# Antibody design against ribosomal protein uL24

The target is large ribosomal subunit protein uL24 from Methanomicrobiales.

Target sequence: MVRIVSKQPRKQRKARYNAPNHTRGRFLSAALSPELRGKYNSRRTRVVKGDTVKVLRGDFAGDEGVVDAVDMKACRLVVHGVMVTKADGTEVPRPVDPSNVQITKLNLKDKLREERLGGGA

Starting Fv, numbered sequentially along each chain: VH: EVQLQQSGAELVKPGASVKLSCKASGYTSTLKRIYWVKQRPGQGPEWIGEINIDNGKTKFNEKFKSKATLTVDKSSSTAYIQLSSLTSEDSAVYYCSSPDTERSTIWRLDYWGQGTTLTVSS VL: DVVMTQTPKFLLVSAGDRVTITCKASQSIKKFLAWYQQKPGQSPKLLIYYASDRHTGVPDRFTGSGYGTDFTFTISAVQAEDLAVYFCQQLYTRRLTFGGGTKLEIK

This is the structural model for those sequences.
């Protein structure tokens, strides 16, 4: 019997994509840098567009980039410059799991975000 | 404000090697990477490669991977490019450059050294 | 790599003329494009980023536009001090690539 049959994969994808947004926020959290942890009384926060993150693992480990997009449905980040080159030379984004990044600068255009972090700054 | 001060002009013979420097001063805490760019007269700039100041990790344009070696001395805030097996094709102005990670989006080159002219006499 | 094709290579104009320079990318780079000015004997200076955003201190006569693959840089009324080489740079990938440059001379 082929293991790839019929376990309702489209329903599994639909249920994940229909999850409430507050539940998805857990999957989009990333660790704060040590400097940010000291400044804000938090170890993690939800990543938003405009944050600067450092990739911790994989081929891009050590690289920093601004978050260009947050894919709420896939629970992945598009980090600027994190790309793969296809055989024809085309550069395409490689989505990054938030568990593999550390936030090094916060986008604080939303003042409520800073309040939620408990930041004194 | 960051300043990138490059070493002086070089006149070298074909087949030799040369090492050029780029010293950063000012608010250097905003620098994470130094980029090296080659520019020949009448041609557009060419990216040679980059070096991460904190860990020395490099990335190269494949065209220059066997030509150039990038290093950094973190204690002096100085980046270096060594060019080997020089030919007349290596005669150019070489720039170091860097984005400002505090104000900028990545890879717009906010800071430029004054350039070092390399002449390979043929 | 993303190939940047810049035209024209050379312009000779009179003061007050409108100048238009184009860059075409080999794939979509969205809005991630910068323009630089390089005056004779000087290092490049950033003018425009994100296709249309002026860098601090850049006069209003310098404008940029475009999205995707086709980008335009315009000087609305050229002044004598604008004599320079202009070039674009894509900001889409770490593997930096530049246009070939446009030399602007003023009669």
């Amino acid at each position: 019997m082929v293991r790839i049959v019929s376990k309702q994969p489209r329903k599994q994808r639909k249920a994940r994509y229909n999850a409430p947004n507050h539940t998805r926020g857990r999957f989009l959290s990333a660790a704060l840098s040590p400097e940010l942890r000291g400044k804000y009384n938090s170890r993690r926060t939800r990543v938003v567009k405009g944050d600067t993150v450092k990739v911790l693992r994989g081929d891009f480990a050590g690289d920093e980039g601004v978050v260009d997009a947050v894919d709420m449905k896939a629970c992945r980040l598009v980090v600027h410059g994190v790309m793969v080159t296809k055989a024809d030379g085309t550069e395409v984004p490689r989505p990054v799991d938030p568990s593999n990044v550390q936030i090094t600068k916060l986008n604080l255009k939303d003042k409520l975000r800073e309040e939620r972090l408990g930041g004194g700054a | 404000e960051v300043q990138l001060q490059q070493s002086g002009a070089e006149l070298v013979k074909p087949g030799a090697s040369v090492k050029l420097s780029c010293k950063a001063s000012g608010y250097t805490s905003t620098l994470k990477r130094i980029y090296w760019v080659k520019q020949r007269p009448g041609q557009g700039p060419e990216w040679i490669g980059e070096i991460n100041i904190d860990n020395g990790k490099t990335k190269f344009n494949e065209k220059f991977k066997s030509k150039a070696t990038l290093t950094v001395d973190k204690s002096s805030s100085t980046a270096y490019i060594q060019l080997s097996s020089l030919t007349s094709e290596d005669s150019a102005v070489y720039y170091c450059s860097s984005p400002d990670t505090e104000r900028s989006t990545i890879w717009r080159l906010d800071y430029w050294g004054q350039g070092t002219t390399l002449t390979v006499s043929s | 790599d993303v190939v940047m094709t810049q035209t024209p290579k050379f312009l000779l104009v009179s003061a007050g003329d409108r100048v238009t320079i184009t860059c075409k990318a080999s794939q979509s780079i969205k809005k991630f494009l910068a323009w630089y000015q390089q005056k004779p004997g000087q290092s490049p200076k950033l003018l425009i980023y994100y296709a249309s955003d002026r860098h601090t201190g850049v006069p209003d006569r310098f404008t940029g536009s475009g999205y995707g693959t086709d980008f335009t840089f315009t000087i609305s009324a050229v002044q004598a001090e604008d004599l320079a080489v202009y070039f674009c740079q894509q900001l889409y990938t770490r593997r930096l690539t530049f246009g070939g440059g446009t030399k602007l001379e003023i009669k």

Every structure and binding outcome here is a computational prediction, not a measurement.

## Round 1: light 93

Mutating light threonine 93 to alanine, in CDR-L3, gives a form predicted to perform better than the starting design. It becomes the running best.

Alanine still rests against target Glu91, which light Val2 now also touches. Heavy Ile106 reaches target His80, and heavy Arg33 hydrogen-bonds to the target's Gly62 backbone. The smaller side chain may let the antibody settle closer.

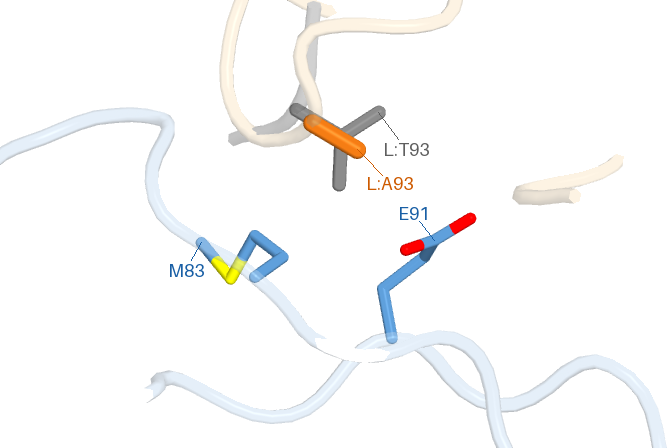
Light threonine 93 to alanine beside target Met83 and Glu91, with the old side chain gray, the new orange and target residues blue. The close-ups each come from a single predicted structure, whose polar contacts are dashed; the discussion ignores those that don't recur across predictions.

## Round 2: light 32

Once light phenylalanine 32 is changed to isoleucine in CDR-L1, the binder is expected to grip more loosely than the running best, which stays.

Both residues lie against target His80. A flat aromatic ring probably suits the histidine better than a branched aliphatic group does.

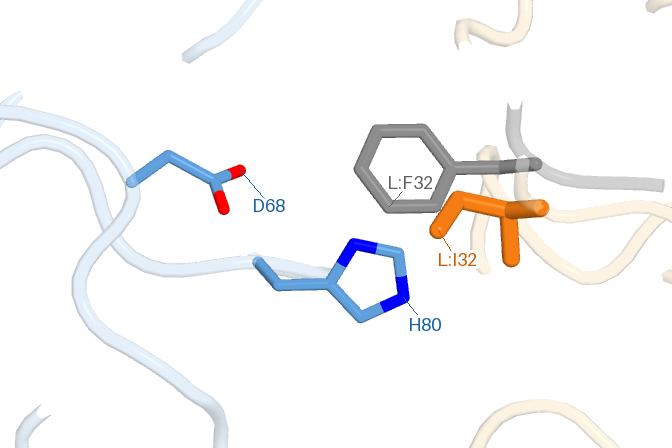
Light phenylalanine 32 to isoleucine, with target Asp68 and His80.

## Round 3: heavy 106; light 32, 91 and 92

This round changes heavy isoleucine 106 to valine, light phenylalanine 32 to serine, light leucine 91 to methionine and light tyrosine 92 to arginine. The computed outcome is strongly negative for binding, and the set is dropped.

No reliable complex emerges. The first three positions previously met target His80, and the last met target Met83. Disturbing both sites may be too much, but no single mutation can be blamed.

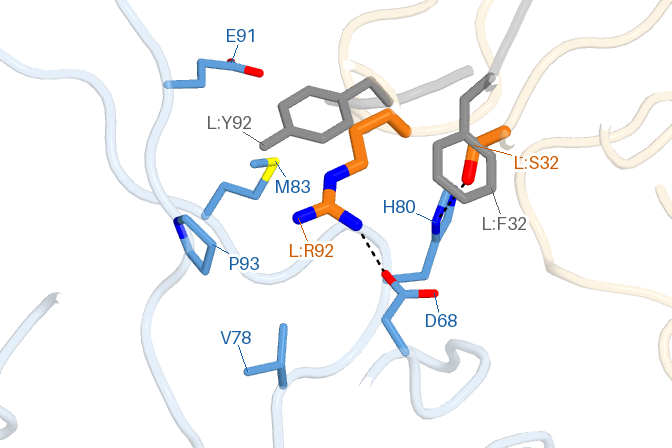
Light tyrosine 92 to arginine and phenylalanine 32 to serine, with target His80 and Met83.

## Round 4: light 32 and 91

With light phenylalanine 32 to tyrosine and light leucine 91 to valine, predicted performance is on a par with the running best, which is retained.

Tyr32 stays against target His80 and adds a hydrogen bond to target Asp68, without net benefit. Light residue 91 bonds to that histidine through its backbone, which valine can do equally well.

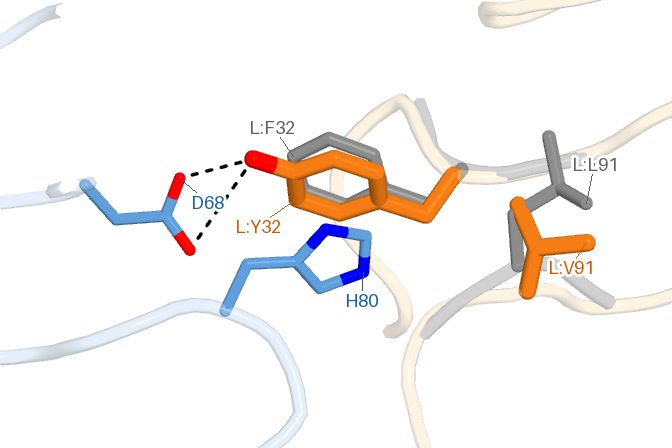
Light phenylalanine 32 to tyrosine and leucine 91 to valine, with target Asp68 and His80.

## Round 5: light 92 and 94

After light tyrosine 92 to arginine and light arginine 94 to glycine, the modelled grip is far looser than the running best's. Neither is kept.

The binding position becomes uncertain. Glycine cannot replace Arg94's salt bridge to target Asp63, and the new arginine puts a charge where tyrosine covered nonpolar target Met83. Either could be costly.

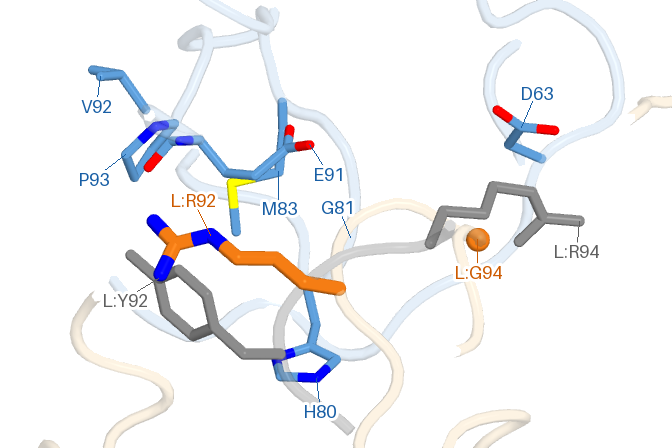
Light tyrosine 92 to arginine and arginine 94 to glycine, overlaid on the earlier pose near target Asp63 and Met83.

## Round 6: heavy 106; light 50

For heavy isoleucine 106 to phenylalanine with light tyrosine 50 to phenylalanine, the computed outcome is positive for binding. Both enter the running best.

In CDR-H3, Phe106 extends the contact with target His80 to target Val66. Light residue 50, in CDR-L2, has no consistent target contact in either form. Broader hydrophobic packing is a plausible explanation, though the mutations are not tested separately.

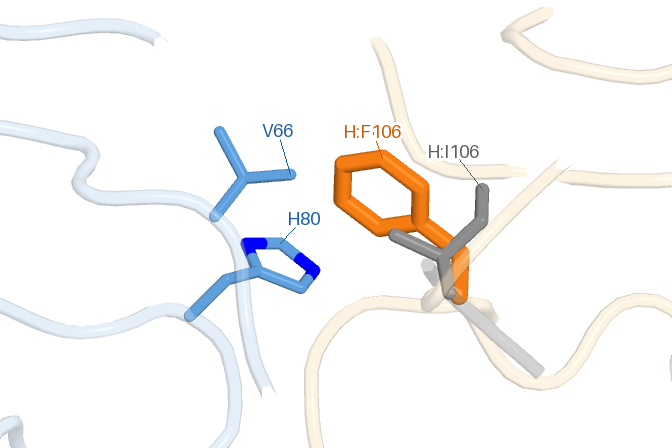
Heavy isoleucine 106 to phenylalanine, with target Val66 and His80.

## Round 7: light 94

Mutating light arginine 94 to serine yields a form predicted to perform worse than the running best, so arginine stays.

Arginine packs against target Asp63, pairs with its charge and hydrogen-bonds to the target's Glu64 backbone. Serine only grazes target Gly81. The position appears to need a long, positive side chain.

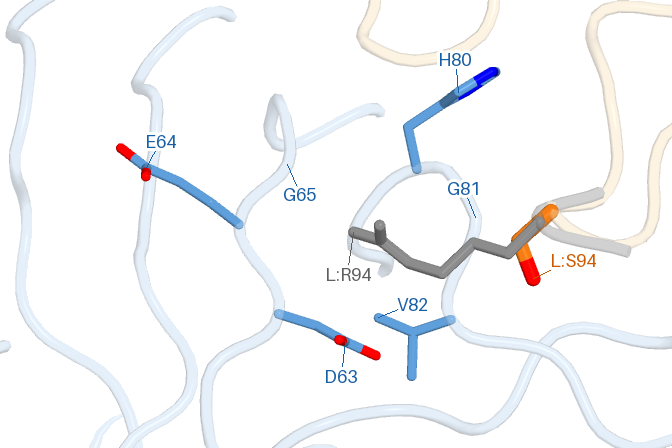
Light arginine 94 to serine, with target Asp63, Glu64 and Gly81.

## Round 8: light 32 and 92

Once light phenylalanine 32 becomes tyrosine and light tyrosine 92 becomes leucine, the binder is expected to grip about as tightly as the running best. The pair is set aside.

Tyr32 again touches target His80 and bonds to target Asp68. Leucine takes over the packing against target Met83, suggesting that this contact does not need a ring.

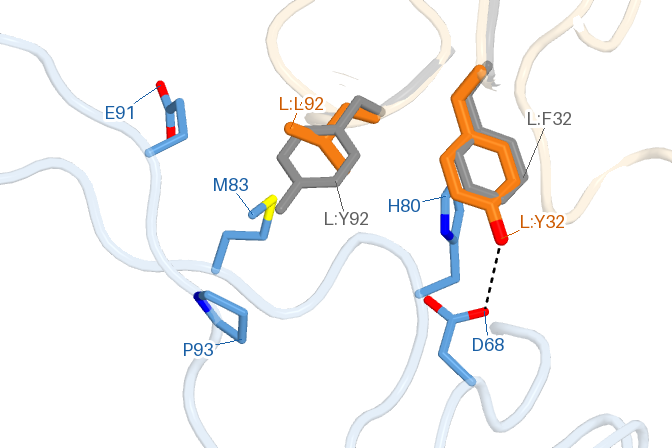
Light tyrosine 92 to leucine and phenylalanine 32 to tyrosine, with target Asp68, His80 and Met83.

## Round 9: heavy 106

For heavy phenylalanine 106 to tyrosine, the computed outcome is flat for binding, and phenylalanine remains.

The ring's contacts shift from target Val66 and His80 to target Glu64 and Gly65. This strand seems to offer an aromatic group more than one comparable resting place.

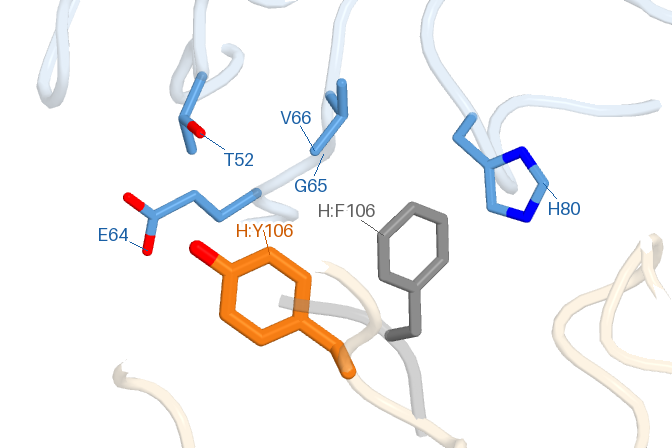
Heavy phenylalanine 106 to tyrosine, with target Glu64, Gly65, Val66 and His80.

## Round 10: heavy 102; light 32, 92 and 94

A form combining heavy glutamate 102 to aspartate, light phenylalanine 32 to leucine, light tyrosine 92 to valine and light arginine 94 to glycine is predicted to perform far worse than the running best. It is discarded.

No dependable pose is found. Heavy Glu102 bonded to target Lys105 through its backbone, which aspartate could in principle preserve. Losing the ring at target His80 and the charge at target Asp63 are likelier causes, given rounds 2 and 7.

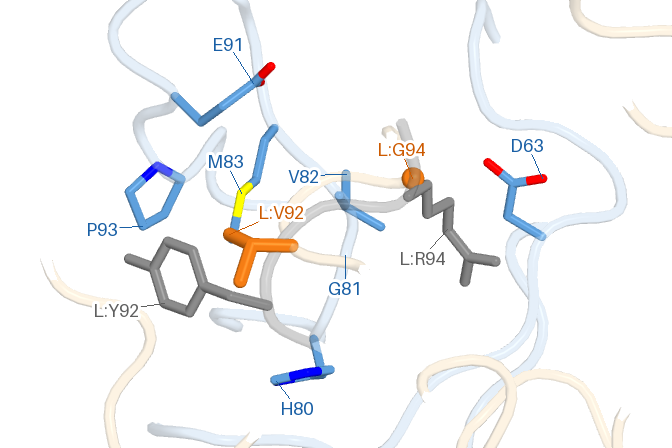
Light arginine 94 to glycine and tyrosine 92 to valine, overlaid on the earlier pose near target Asp63 and Met83.

## Round 11: light 27

Once light glutamine 27 is changed to arginine in CDR-L1, the expected grip is much looser than the running best's. Glutamine stays.

Glutamine lies against target Glu91 and hydrogen-bonds to its backbone. Arginine might seem a natural partner for glutamate, yet it leaves the complex poorly defined. The amide's fit probably matters more here than opposite charge.

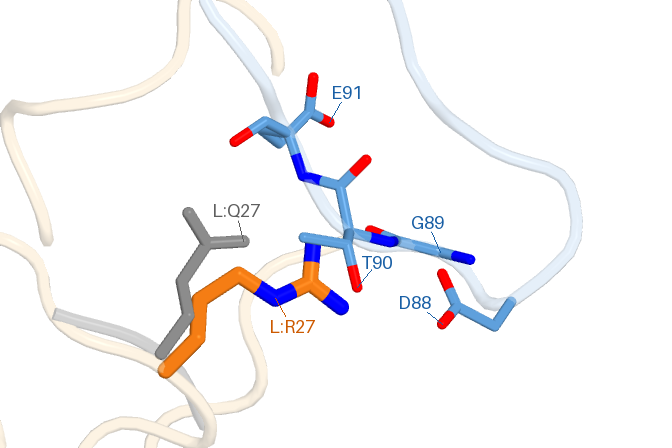
Light glutamine 27 to arginine, overlaid on the earlier pose near target Gly89, Thr90 and Glu91.

## Round 12: heavy 101

Heavy threonine 101 to valine, in CDR-H3, is computed to be neutral for binding and is not adopted.

Heavy residues 101 and 102 both lose their backbone hydrogen bonds to target Lys105, suggesting that these bonds contribute little.

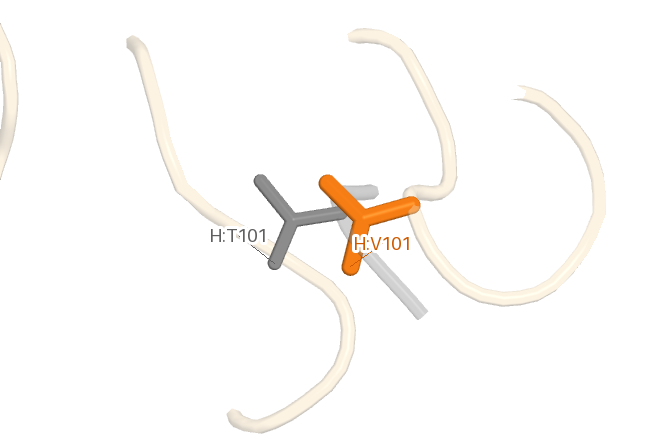
Heavy threonine 101 to valine, with no target residue near enough to draw.

## Round 13: heavy 33, 101, 106 and 108

With heavy arginine 33 to tyrosine, threonine 101 to glycine, phenylalanine 106 to glycine and arginine 108 to tyrosine, predicted performance falls below the running best. None is carried forward.

In CDR-H1, residue 33 trades its bond to the target's Gly62 backbone for slight contact with target Glu64. The glycines only brush target Lys105 and His80, and residue 108 still lacks a steady partner. Light Arg94 also loses its bond to target Glu64. Heavy Lys57 gains a salt bridge to target Asp63, apparently too little compensation.

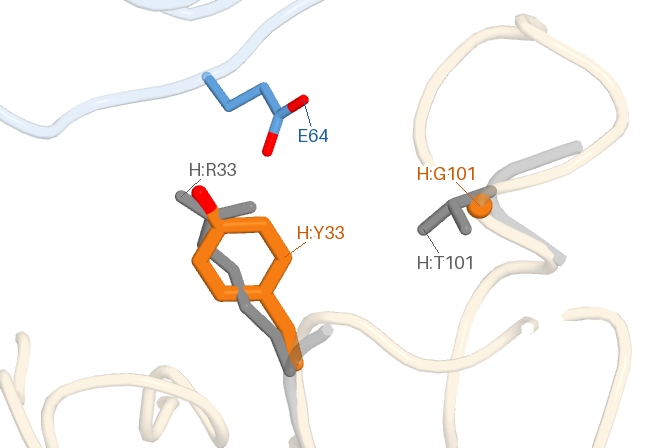
Heavy arginine 33 to tyrosine and threonine 101 to glycine, with the old binder overlaid on the new pose near target Glu64.

## Round 14: heavy 59 and 107; light 32 and 92

After heavy lysine 59 to arginine, heavy tryptophan 107 to leucine, light phenylalanine 32 to tyrosine and light tyrosine 92 to leucine, the binder is expected to grip more tightly. This becomes the running best.

Arg59, in CDR-H2, preserves the salt bridge to target Asp63, although heavy Glu50 now sits near that like charge. Leu107 only skims target His80 and Gly81, where tryptophan packed. Heavy Phe106 moves from target Val66 and His80 toward target Thr52 and Glu64, while light Tyr32 and Leu92 maintain the packing on target His80 and Met83.

The light pair was neutral in round 8, which points to the heavy mutations or the combination. The contacts do not clearly explain the gain.

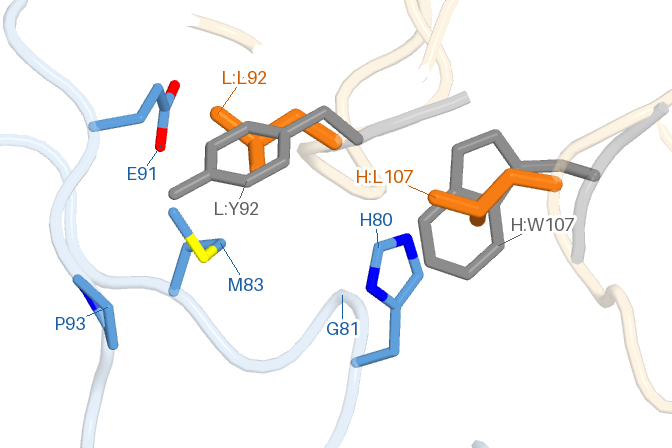
Light tyrosine 92 to leucine and heavy tryptophan 107 to leucine, with target His80, Gly81 and Met83.

## Round 15: heavy 57 and 106; light 32 and 95

For heavy lysine 57 to asparagine, heavy phenylalanine 106 to isoleucine, light tyrosine 32 to phenylalanine and light arginine 95 to proline, the computed outcome is strongly negative for binding. The running best stands.

No trustworthy pose remains, although Lys57 and Arg95 had only marginal target contacts and the other mutations restore earlier residues. Proline may distort CDR-L3, or isoleucine may fit poorly where the ring met target Thr52, Glu64 and Gly65. The cause is unresolved.

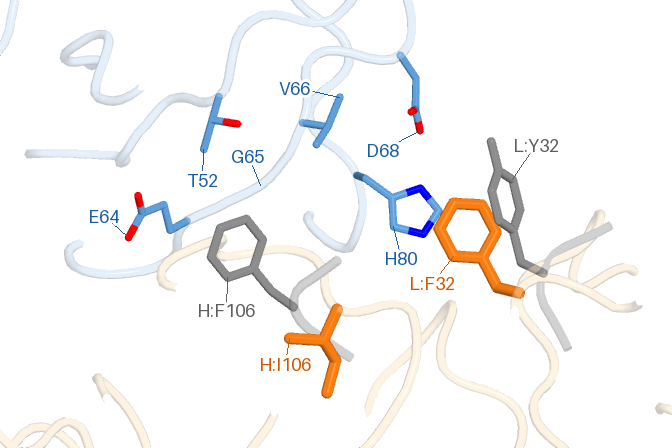
Heavy phenylalanine 106 to isoleucine and light tyrosine 32 to phenylalanine, overlaid on the earlier pose near target Thr52, Glu64 and His80.

## Round 16: heavy 59; light 94

The form with heavy arginine 59 to lysine and light arginine 94 to serine is predicted to perform far worse than the running best and is dropped.

Both arginines formed salt bridges to target Asp63, and Arg94 also bonded to the target's Glu64 and His80 backbones. The variant has no well-defined placement. Lysine made its salt bridge in earlier designs, so serine is the stronger suspect.

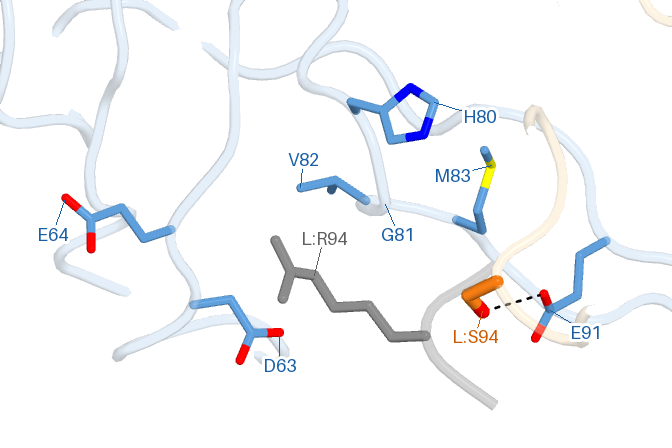
Light arginine 94 to serine, with target Asp63, Glu64 and His80.

## Round 17: heavy 33 and 101

Once heavy arginine 33 becomes lysine and heavy threonine 101 becomes leucine, the expected grip matches that of the running best, which is retained.

Lysine keeps the salt bridge to target Asp63 but loses the bond to the target's Gly62 backbone, and heavy Phe106 regains target Val66. Residue 101 has no stable target contact either way. Positive charge may be enough at heavy 33.

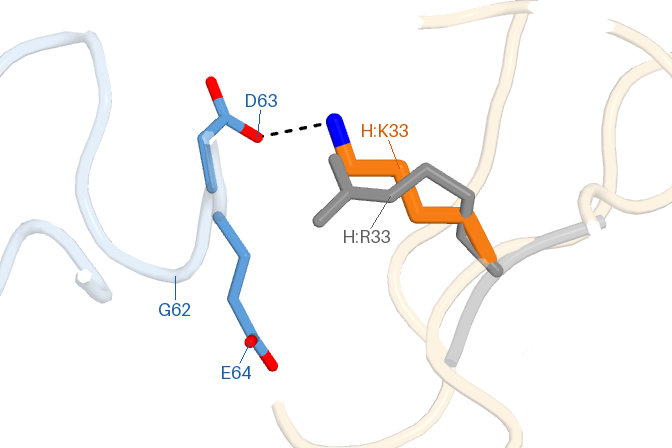
Heavy arginine 33 to lysine, with target Gly62, Asp63 and Glu64.

## What the predictions favor

The best design carries the mutations of rounds 1, 6 and 14. It is predicted to bind far better than the start, with moderate confidence in its interface.

Final sequence: VH: EVQLQQSGAELVKPGASVKLSCKASGYTSTLKRIYWVKQRPGQGPEWIGEINIDNGKTRFNEKFKSKATLTVDKSSSTAYIQLSSLTSEDSAVYYCSSPDTERSTFLRLDYWGQGTTLTVSS VL: DVVMTQTPKFLLVSAGDRVTITCKASQSIKKYLAWYQQKPGQSPKLLIYFASDRHTGVPDRFTGSGYGTDFTFTISAVQAEDLAVYFCQQLLARRLTFGGGTKLEIK

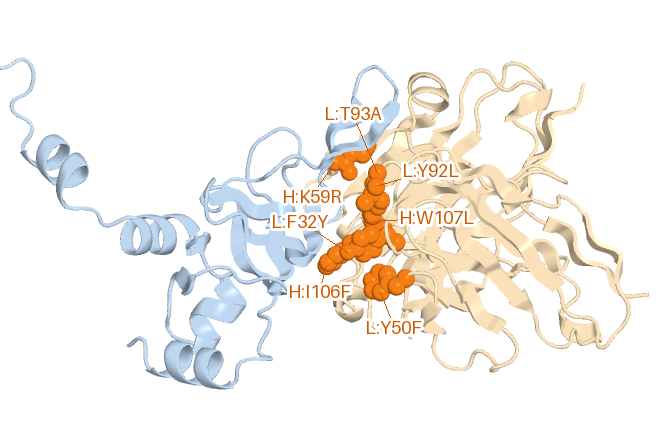
The final complex, with the target pale blue, the binder pale orange and changed side chains as orange spheres.

The predictions favor positive side chains around target Asp63, from heavy 33, heavy 59 and especially light Arg94. They favor an aromatic ring at light 32 against target His80, leucine or tyrosine at light 92 against target Met83, and phenylalanine or tyrosine at heavy 106 along the target's Glu64–Val66 strand. Beside target Glu91, they prefer glutamine at light 27 and a small alanine at light 93. Heavy 101 tolerates substitution.

They disfavor shortening light Arg94, removing the ring at light 32 and placing arginine at light 27. Arginine at light 92 and proline at light 95 also warrant caution, though each appears only alongside other mutations.